The site on this Lachnospiraceae 2-oxoacid:acceptor oxidoreductase family protein posed a mixed chemical problem: a binder had to cover hydrophobic side chains on helices and loops while accommodating acidic residues and the polar backbone of a strand edge. All structures and changes in binding reported here were computed, not measured.

Target: MEKQFVFAGFGGQGILTTGLIIAHIGAMQDKEVTWIPSYGAEMRGGTANCTVKISDDLIGSPFVKKIDILIAMNQPSIDKFLPQMSDDGLILVNSSIIKKVPQKGNIKVVEIPAAEVCEKISYARGTNICIIGALAACTDLFDKECYEEGIRYYFAKKPQFHEKNLAAFWAGYEYVAKG

Starting 94-residue minibinder: QAWEEIPVSVKKVEFSTDKDGNRVAAVVVEDKKTGKEALVEVVVPKERPKLLRVEALRRPGSPKVNVFVEFDDGVYARNVPLLEPEEVEKRLKI

Predicted complex (target, then binder):
């Protein structure tokens, strides 16, 4: 099975890093992984994105054909990528910023007010980790422990943030799981 | 359960085109402790991207290693066996 992700939002919000963390988690679960950033015209308009492919099998193309999971942090990202989504896809939306997600096909919409959730735990800078927690709660990609292990690995050189990063992950996870 | 980083070096990077016209990068990394090698083959979006770095992780006792290959166009990860250099050379010729 192959899953095709797009992570998209404003430049500087850790969108590219968020996708790369997910890519590391997939690889640490013995999956084939490809992560491709886009810095071009999107960066000039303040928009950044990356694509991630995670597969049990060989990945034959680095390009995303149909988006299974869109992680969106601004409205322009939804407008751009919604037409490329699979009919049964999932949109995970940062609802702190995004107010409307158009209905299309059987696409499931999951909202996470990442800024408000992270403010409650006094870790405003943890929004990308909170979004990873939300993703973990609304998908069956990996066990929760796999996400924790991957986050710890990715930030191994900054151990002072381990507790805060895990708190952000769980806050996002619990918000979606309860709600 | 914990992943351990394996000290590796890049031995070879080769570029080719497969039968479908896809651009392929073949990266051979060497385990600095044992001299065994991992062969990573990935389809890349552009001709001859620049290799920036590699990283290799293994679960204790696993016969395979997860190799992260960073080119200037992206990051690719593959779970591949550590092999004798002679076996890697045979695979590259095929």
């Amino acid at each position: 099975m192959e899953k095709q992700f797009v992570f998209a939002g404003f430049g500087g919000q850790g969108i590219l890093t968020t996708g790369l963390i997910i890519a590391h988690i997939g690889a640490m679960q013995d999956k084939e992984v490809t992560w491709i950033p886009s810095y071009g015209a999107e960066m000039r308009g303040g928009t950044a994105n990356c694509t991630v492919k995670i597969s049990d099998d060989l990945i034959g193309s680095p390009f995303v054909k149909k988006i299974d999971i869109l992680i969106a942090m601004n409205q322009p990202s939804i407008d751009k990528f919604l037409p490329q989504m699979s009919d049964d896809g999932l949109i995970l939306v940062n609802s702190s910023i995004i107010k409307k997600v158009p209905q299309k096909g059987n696409i499931k919409v999951v909202e996470i007010p990442a800024a408000e959730v992270c403010e409650k735990i006094s870790y405003a800078r943890g929004t990308n980790i909170c979004i990873i927690g939300a993703l973990a709660a609304c998908t069956d990609l990996f066990d929760k422990e796999c996400y924790e292990e991957g986050i710890r690995y990715y930030f191994a050189k900054k151990p002072q943030f381990h507790e805060k990063n895990l708190a952000a992950f769980w806050a996002g996870y619990e918000y979606v799981a309860k709600g | 359960q914990a992943w351990e980083e394996i000290p590796v070096s890049v031995k070879k990077v080769e570029f080719s085109t497969d039968k479908d016209g896809n651009r392929v990068a073949a990266v051979v990394v060497e385990d600095k402790k044992t001299g065994k090698e991992a062969l990573v083959e990935v389809v890349v979006p552009k001709e001859r991207p620049k290799l920036l770095r590699v990283e290799a992780l293994r679960r204790p006792g696993s016969p395979k290693v997860n190799v992260f290959v960073e080119f200037d166009d992206g990051v690719y990860a593959r779970n591949v066996p550590l092999l004798e250099p002679e076996e890697v050379e045979k695979r590259l010729k095929i």

The binder's sixth strand paired with the target's strand through backbone hydrogen bonds, from V75 to target W35 and from A77 to target V33. Each mutant was made from, and compared with, the best design so far, the incumbent.

The interface after W3Y, N22F and N66H was predicted to be far less stable. In a binder loop, Y3 kept the packing of W3 on target M28 and added a backbone hydrogen bond there, but exchanged target E149 for Y153. F22 packed on target S61, and H66 kept the hydrogen bond to target D30 while adding one to the A27 backbone. Binder N79 lost its packing on D30. No single mutation could be blamed.

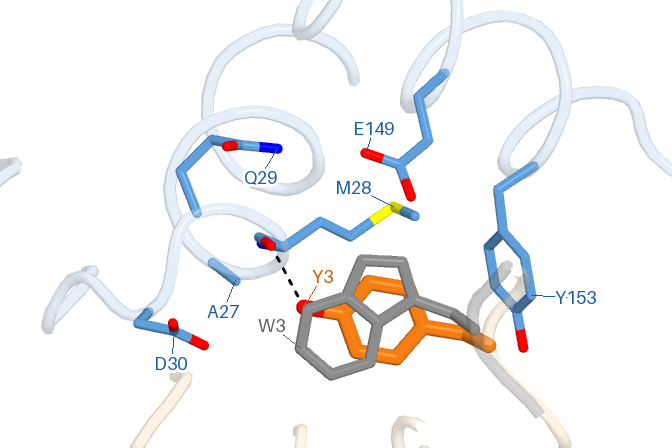
W3Y near target M28, E149 and Y153, with the old side chain gray, the new one orange and target residues blue. These views use one predicted model apiece and draw its polar contacts as dashes; the description keeps to bonds found in a majority of the models.

N22Y alone was expected to lower affinity. On the second strand, N22 had only grazed target G60; tyrosine packed on S61, while binder N66 lost its hydrogen bond to target D30. Both aromatic substitutions suggested that this small, polar stretch of target loop suited a ring poorly.

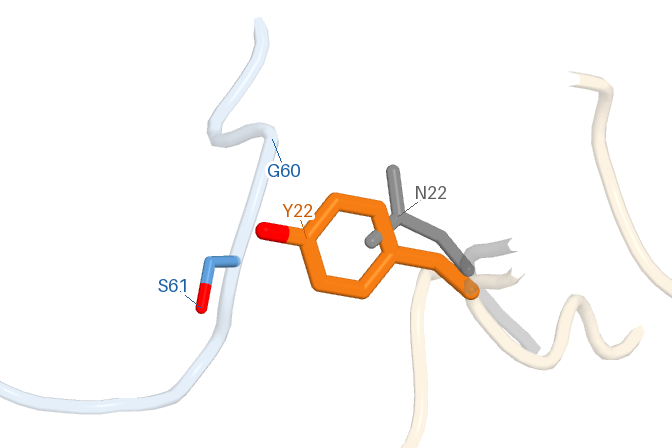
N22Y beside target G60 and S61.

With Y76F, predicted affinity held steady. Phenylalanine packed on target T34 and I36 as tyrosine had, implying that the hydroxyl contributed little at this position on the pairing strand. The incumbent was retained.

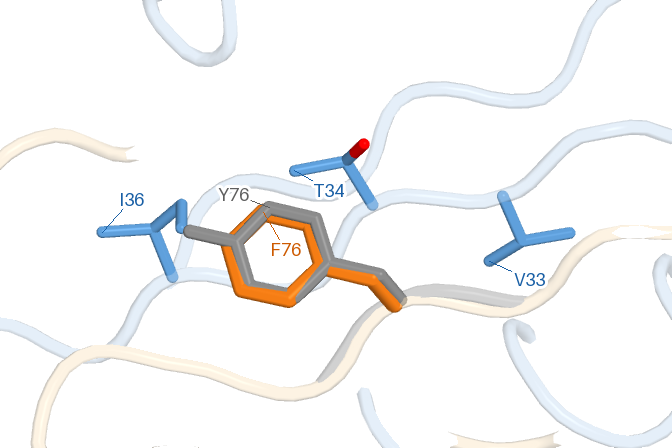
Y76F with target V33, T34 and I36.

The interface after P45A was modelled as more stable, and this mutant became the incumbent. Alanine packed on target P62 and F63 just as proline had, so the contacts did not explain the gain.

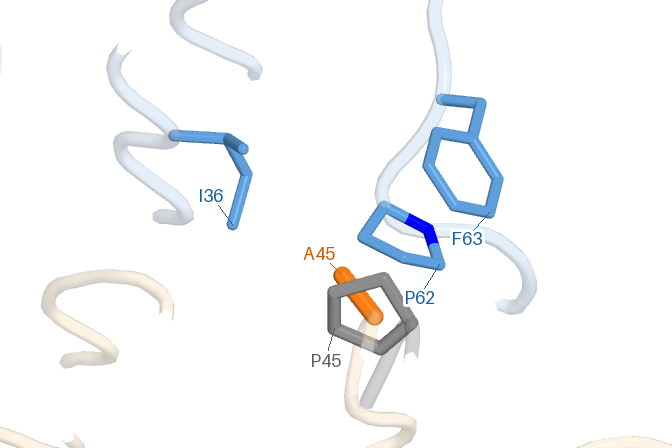
P45A with target I36, P62 and F63.

L57I was expected to raise affinity and was carried forward. Both side chains packed on target Y153 from the fourth strand, but binder N22 now formed a hydrogen bond to the target G60 backbone. Isoleucine, branched at its β-carbon, favors strands and may have steadied the sheet.

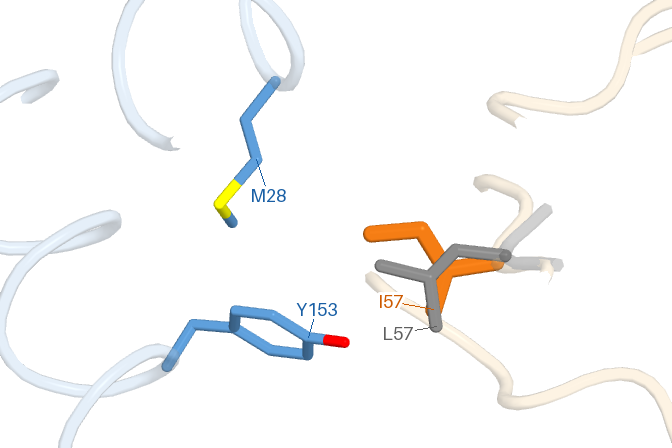
L57I near target M28 and Y153.

When the binder carried D73Y, its predicted affinity fell sharply. The loop aspartate had only brushed target W35, I36 and P37. Tyrosine packed on I36, but binder Y76 lost that contact, V75 left target L20, and the N22 hydrogen bond disappeared. The ring seemed to displace existing packing.

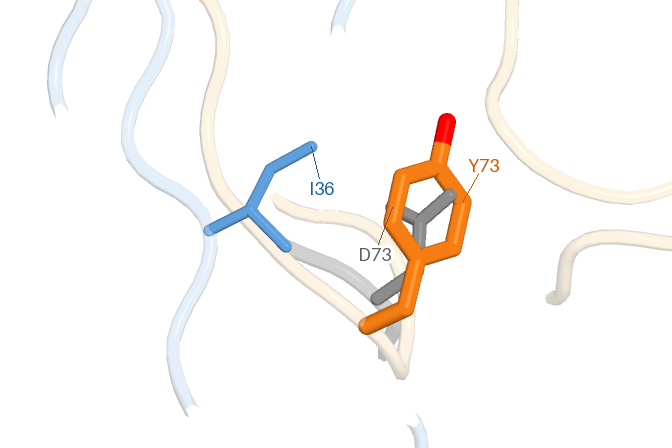
D73Y beside target I36.

The interface after E55Q, F68Y and Y76R was computed to be much less stable. Q55 preserved the hydrogen bond to target Y153, and Y68 added one to target H24 while still packing on H24 and A27. R76, however, made only glancing contact where tyrosine had covered target T34 and I36, and binder V43 and A45 both left target P62. Losing the ring at 76 was a plausible cause, though it was not isolated.

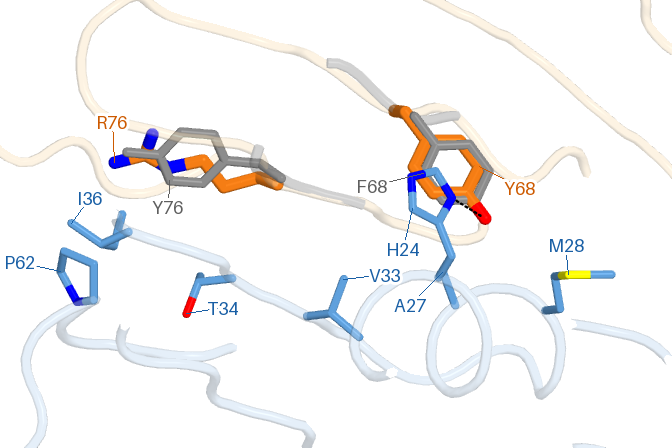
F68Y and Y76R with target H24, A27, T34 and I36.

R59E, A77P and R78F together were expected to lower affinity greatly, and no reliable binding pose emerged. In the incumbent, R59 had bonded to the target M28 backbone, and R59 and R78 had formed salt bridges with target E149 and E32, respectively. Neither replacement offered a positive charge, and proline lacks the amide hydrogen used in strand pairing, here with target V33. Any of these changes could have contributed.

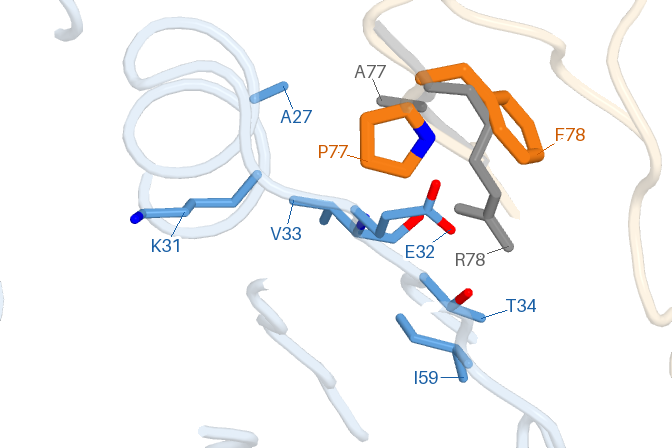
A77P and R78F, overlaid on the earlier design's pose, near target E32, V33 and T34.

With R59F, F68N and Y76T, predicted affinity dropped steeply, again without a dependable pose. The mutations removed the arginine facing target E149 and the rings covering target H24, A27, T34 and I36. The smaller, polar replacements probably covered those surfaces poorly, but the effects could not be separated.

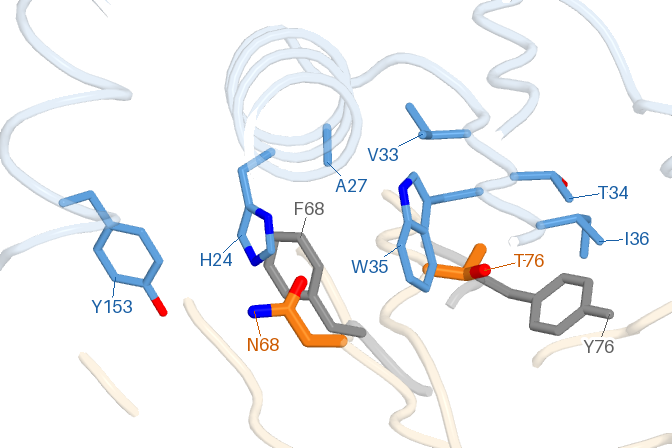
F68N and Y76T, overlaid on the earlier design's pose, near target H24, A27, T34 and I36.

The interface after F68L, R78L and N79L was predicted to be far less stable. L68, on the fifth strand, reached target H24 but no longer A27. L78 and L79 packed on target E32 and D30, placing hydrocarbon against carboxylates with no salt bridge, a likely penalty. The hydrogen bonds from binder W3 to target E149 and from N22 to target G60 were also lost.

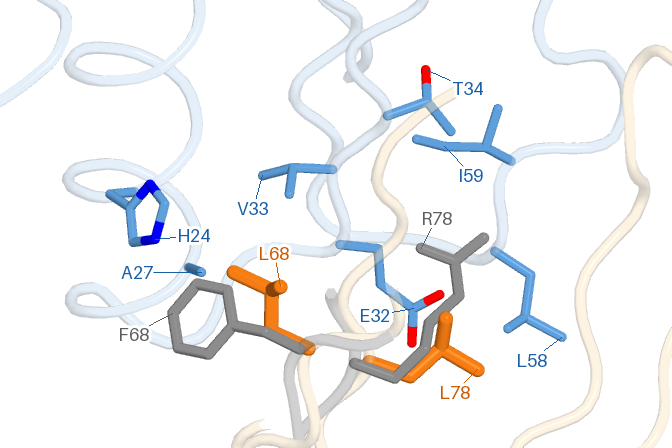
F68L and R78L with target H24, A27 and E32.

R78Y was expected to weaken binding. Tyrosine packed on target E32 and L58, but the salt bridge to E32 was gone, as was the N22 hydrogen bond. Extra packing apparently did not compensate for leaving the glutamate without its polar partner.

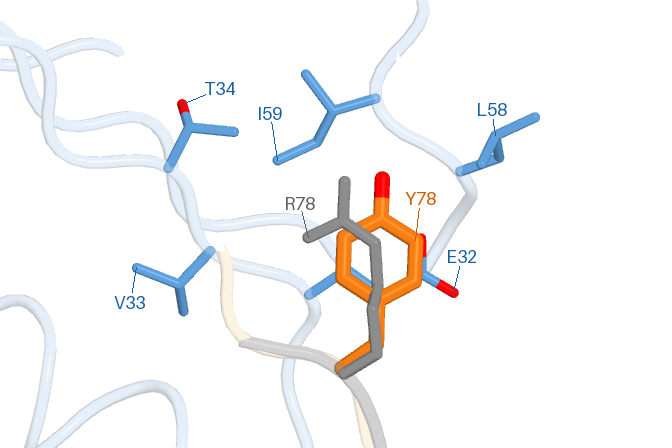
R78Y with target E32, L58 and I59.

When the binder carried A2P, V43A and R78S, its predicted affinity rose, and this mutant became the incumbent. Position 2 made no lasting target contact before or after. On the third strand, A43 packed on target S61, whereas valine had lain against G60 and P62. S78 replaced the salt bridge with a hydrogen bond to target E32, and the backbone of binder N79 gained another to that residue. Credit could not be apportioned, but E32 evidently did not require a positively charged partner.

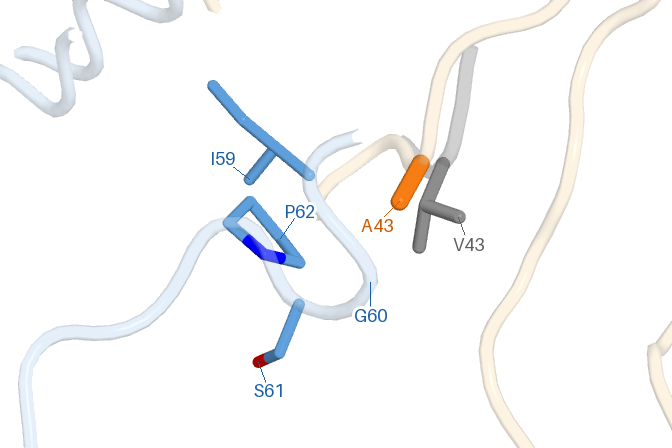
V43A beside target G60, S61 and P62.

The interface after the reversion A45P was modelled as about equally stable, and alanine was kept. Both residues packed on target I36, P62 and F63, suggesting that the earlier advantage of alanine depended on the surrounding sequence.

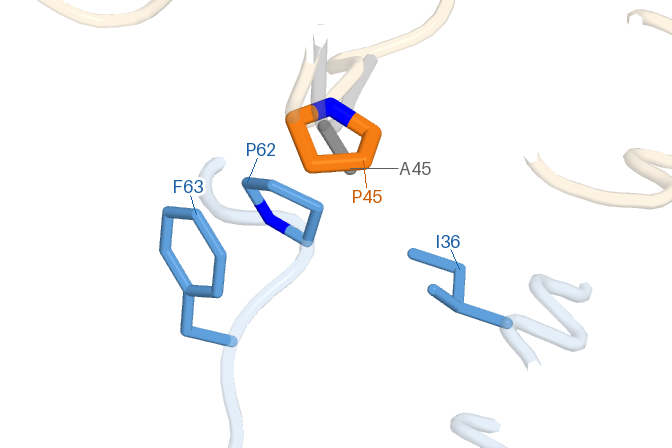
A45P with target I36, P62 and F63.

G74L was expected to reduce affinity severely. At the start of the pairing strand, glycine had made only faint contact with target W35, I36 and P37. Leucine packed on I36 and P62, and binder Y76 gained contacts with target E32 and I59. However, binder A45 left I36, V75 left target L20, and the N22 hydrogen bond broke. As with D73Y, added bulk appeared to disturb the fit.

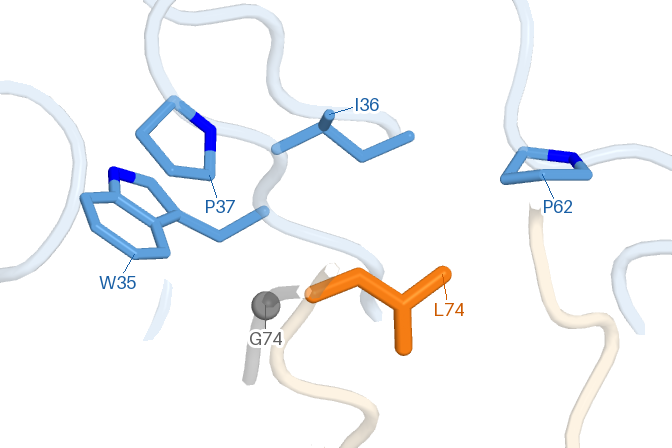
G74L among target W35, I36, P37 and P62.

With E37Q, F68I and N79H, predicted affinity was essentially unchanged, and the incumbent stayed. Binder position 37 had no persistent target contact in either form, and H79 reproduced the contacts of asparagine with target D30 and E32. I68 kept target A27 but lost H24, and binder R59 lost its bond to the target M28 backbone. New packing by binder A77 on target A27 and V33 may have compensated.

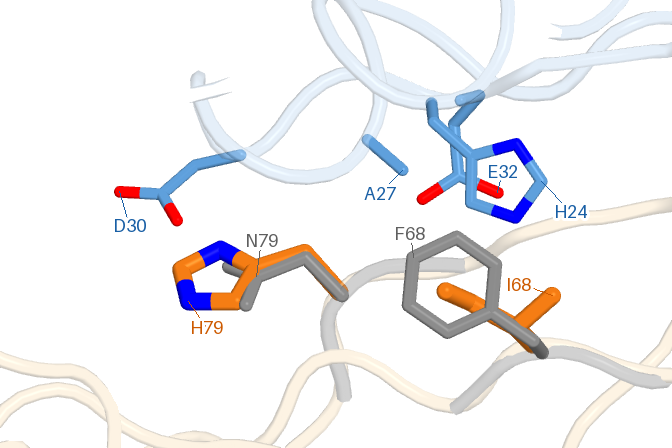
F68I and N79H with target H24, A27, D30 and E32.

The interface after W3V, D72G and N79H was computed to be about as stable as before, so none was adopted. V3 still packed on target M28 and reached Y153, giving up the contacts of tryptophan with E149. Binder position 72 remained without a stable contact, and H79 again mimicked asparagine. A large ring at position 3 thus appeared dispensable.

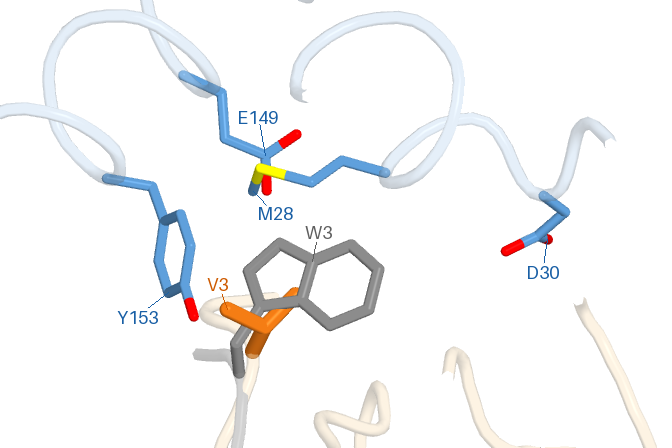
W3V near target M28, E149 and Y153.

The best design carried A2P, V43A, P45A, L57I and R78S. It was predicted to bind far better than the starting design, with a confidently modelled interface.

Final design: QPWEEIPVSVKKVEFSTDKDGNRVAAVVVEDKKTGKEALVEVAVAKERPKLLRVEAIRRPGSPKVNVFVEFDDGVYASNVPLLEPEEVEKRLKI

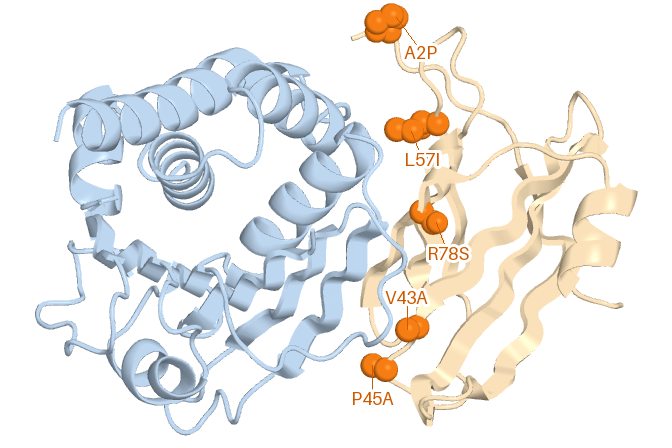
The final complex, with the target pale blue, the binder pale orange and side chains that differ from the start as orange spheres.

The predictions favored a binder that paired its backbone at V75 and A77 with target W35 and V33 and surrounded that pairing with well-fitted hydrophobic groups. These were an aromatic ring at 76 over target T34 and I36, phenylalanine or possibly isoleucine at 68 against target A27, isoleucine at 57 on target Y153, and tryptophan or valine at 3 on target M28. Compact residues at 43 and 45 suited the target loop from S61 to F63.

Polar groups were favored elsewhere: serine or arginine at 78 for target E32, and asparagine at 22 for the target G60 backbone. The best design also retained hydrogen bonds from E55, R59 and N66 to target Y153, M28 and D30, respectively, although these positions were never varied alone. The predictions argued against bulk at binder positions 22, 73 and 74 and against large hydrophobic residues at 78. Less certainly, because they appeared only in combinations, proline at 77 and non-aromatic residues at 76 were also disfavored.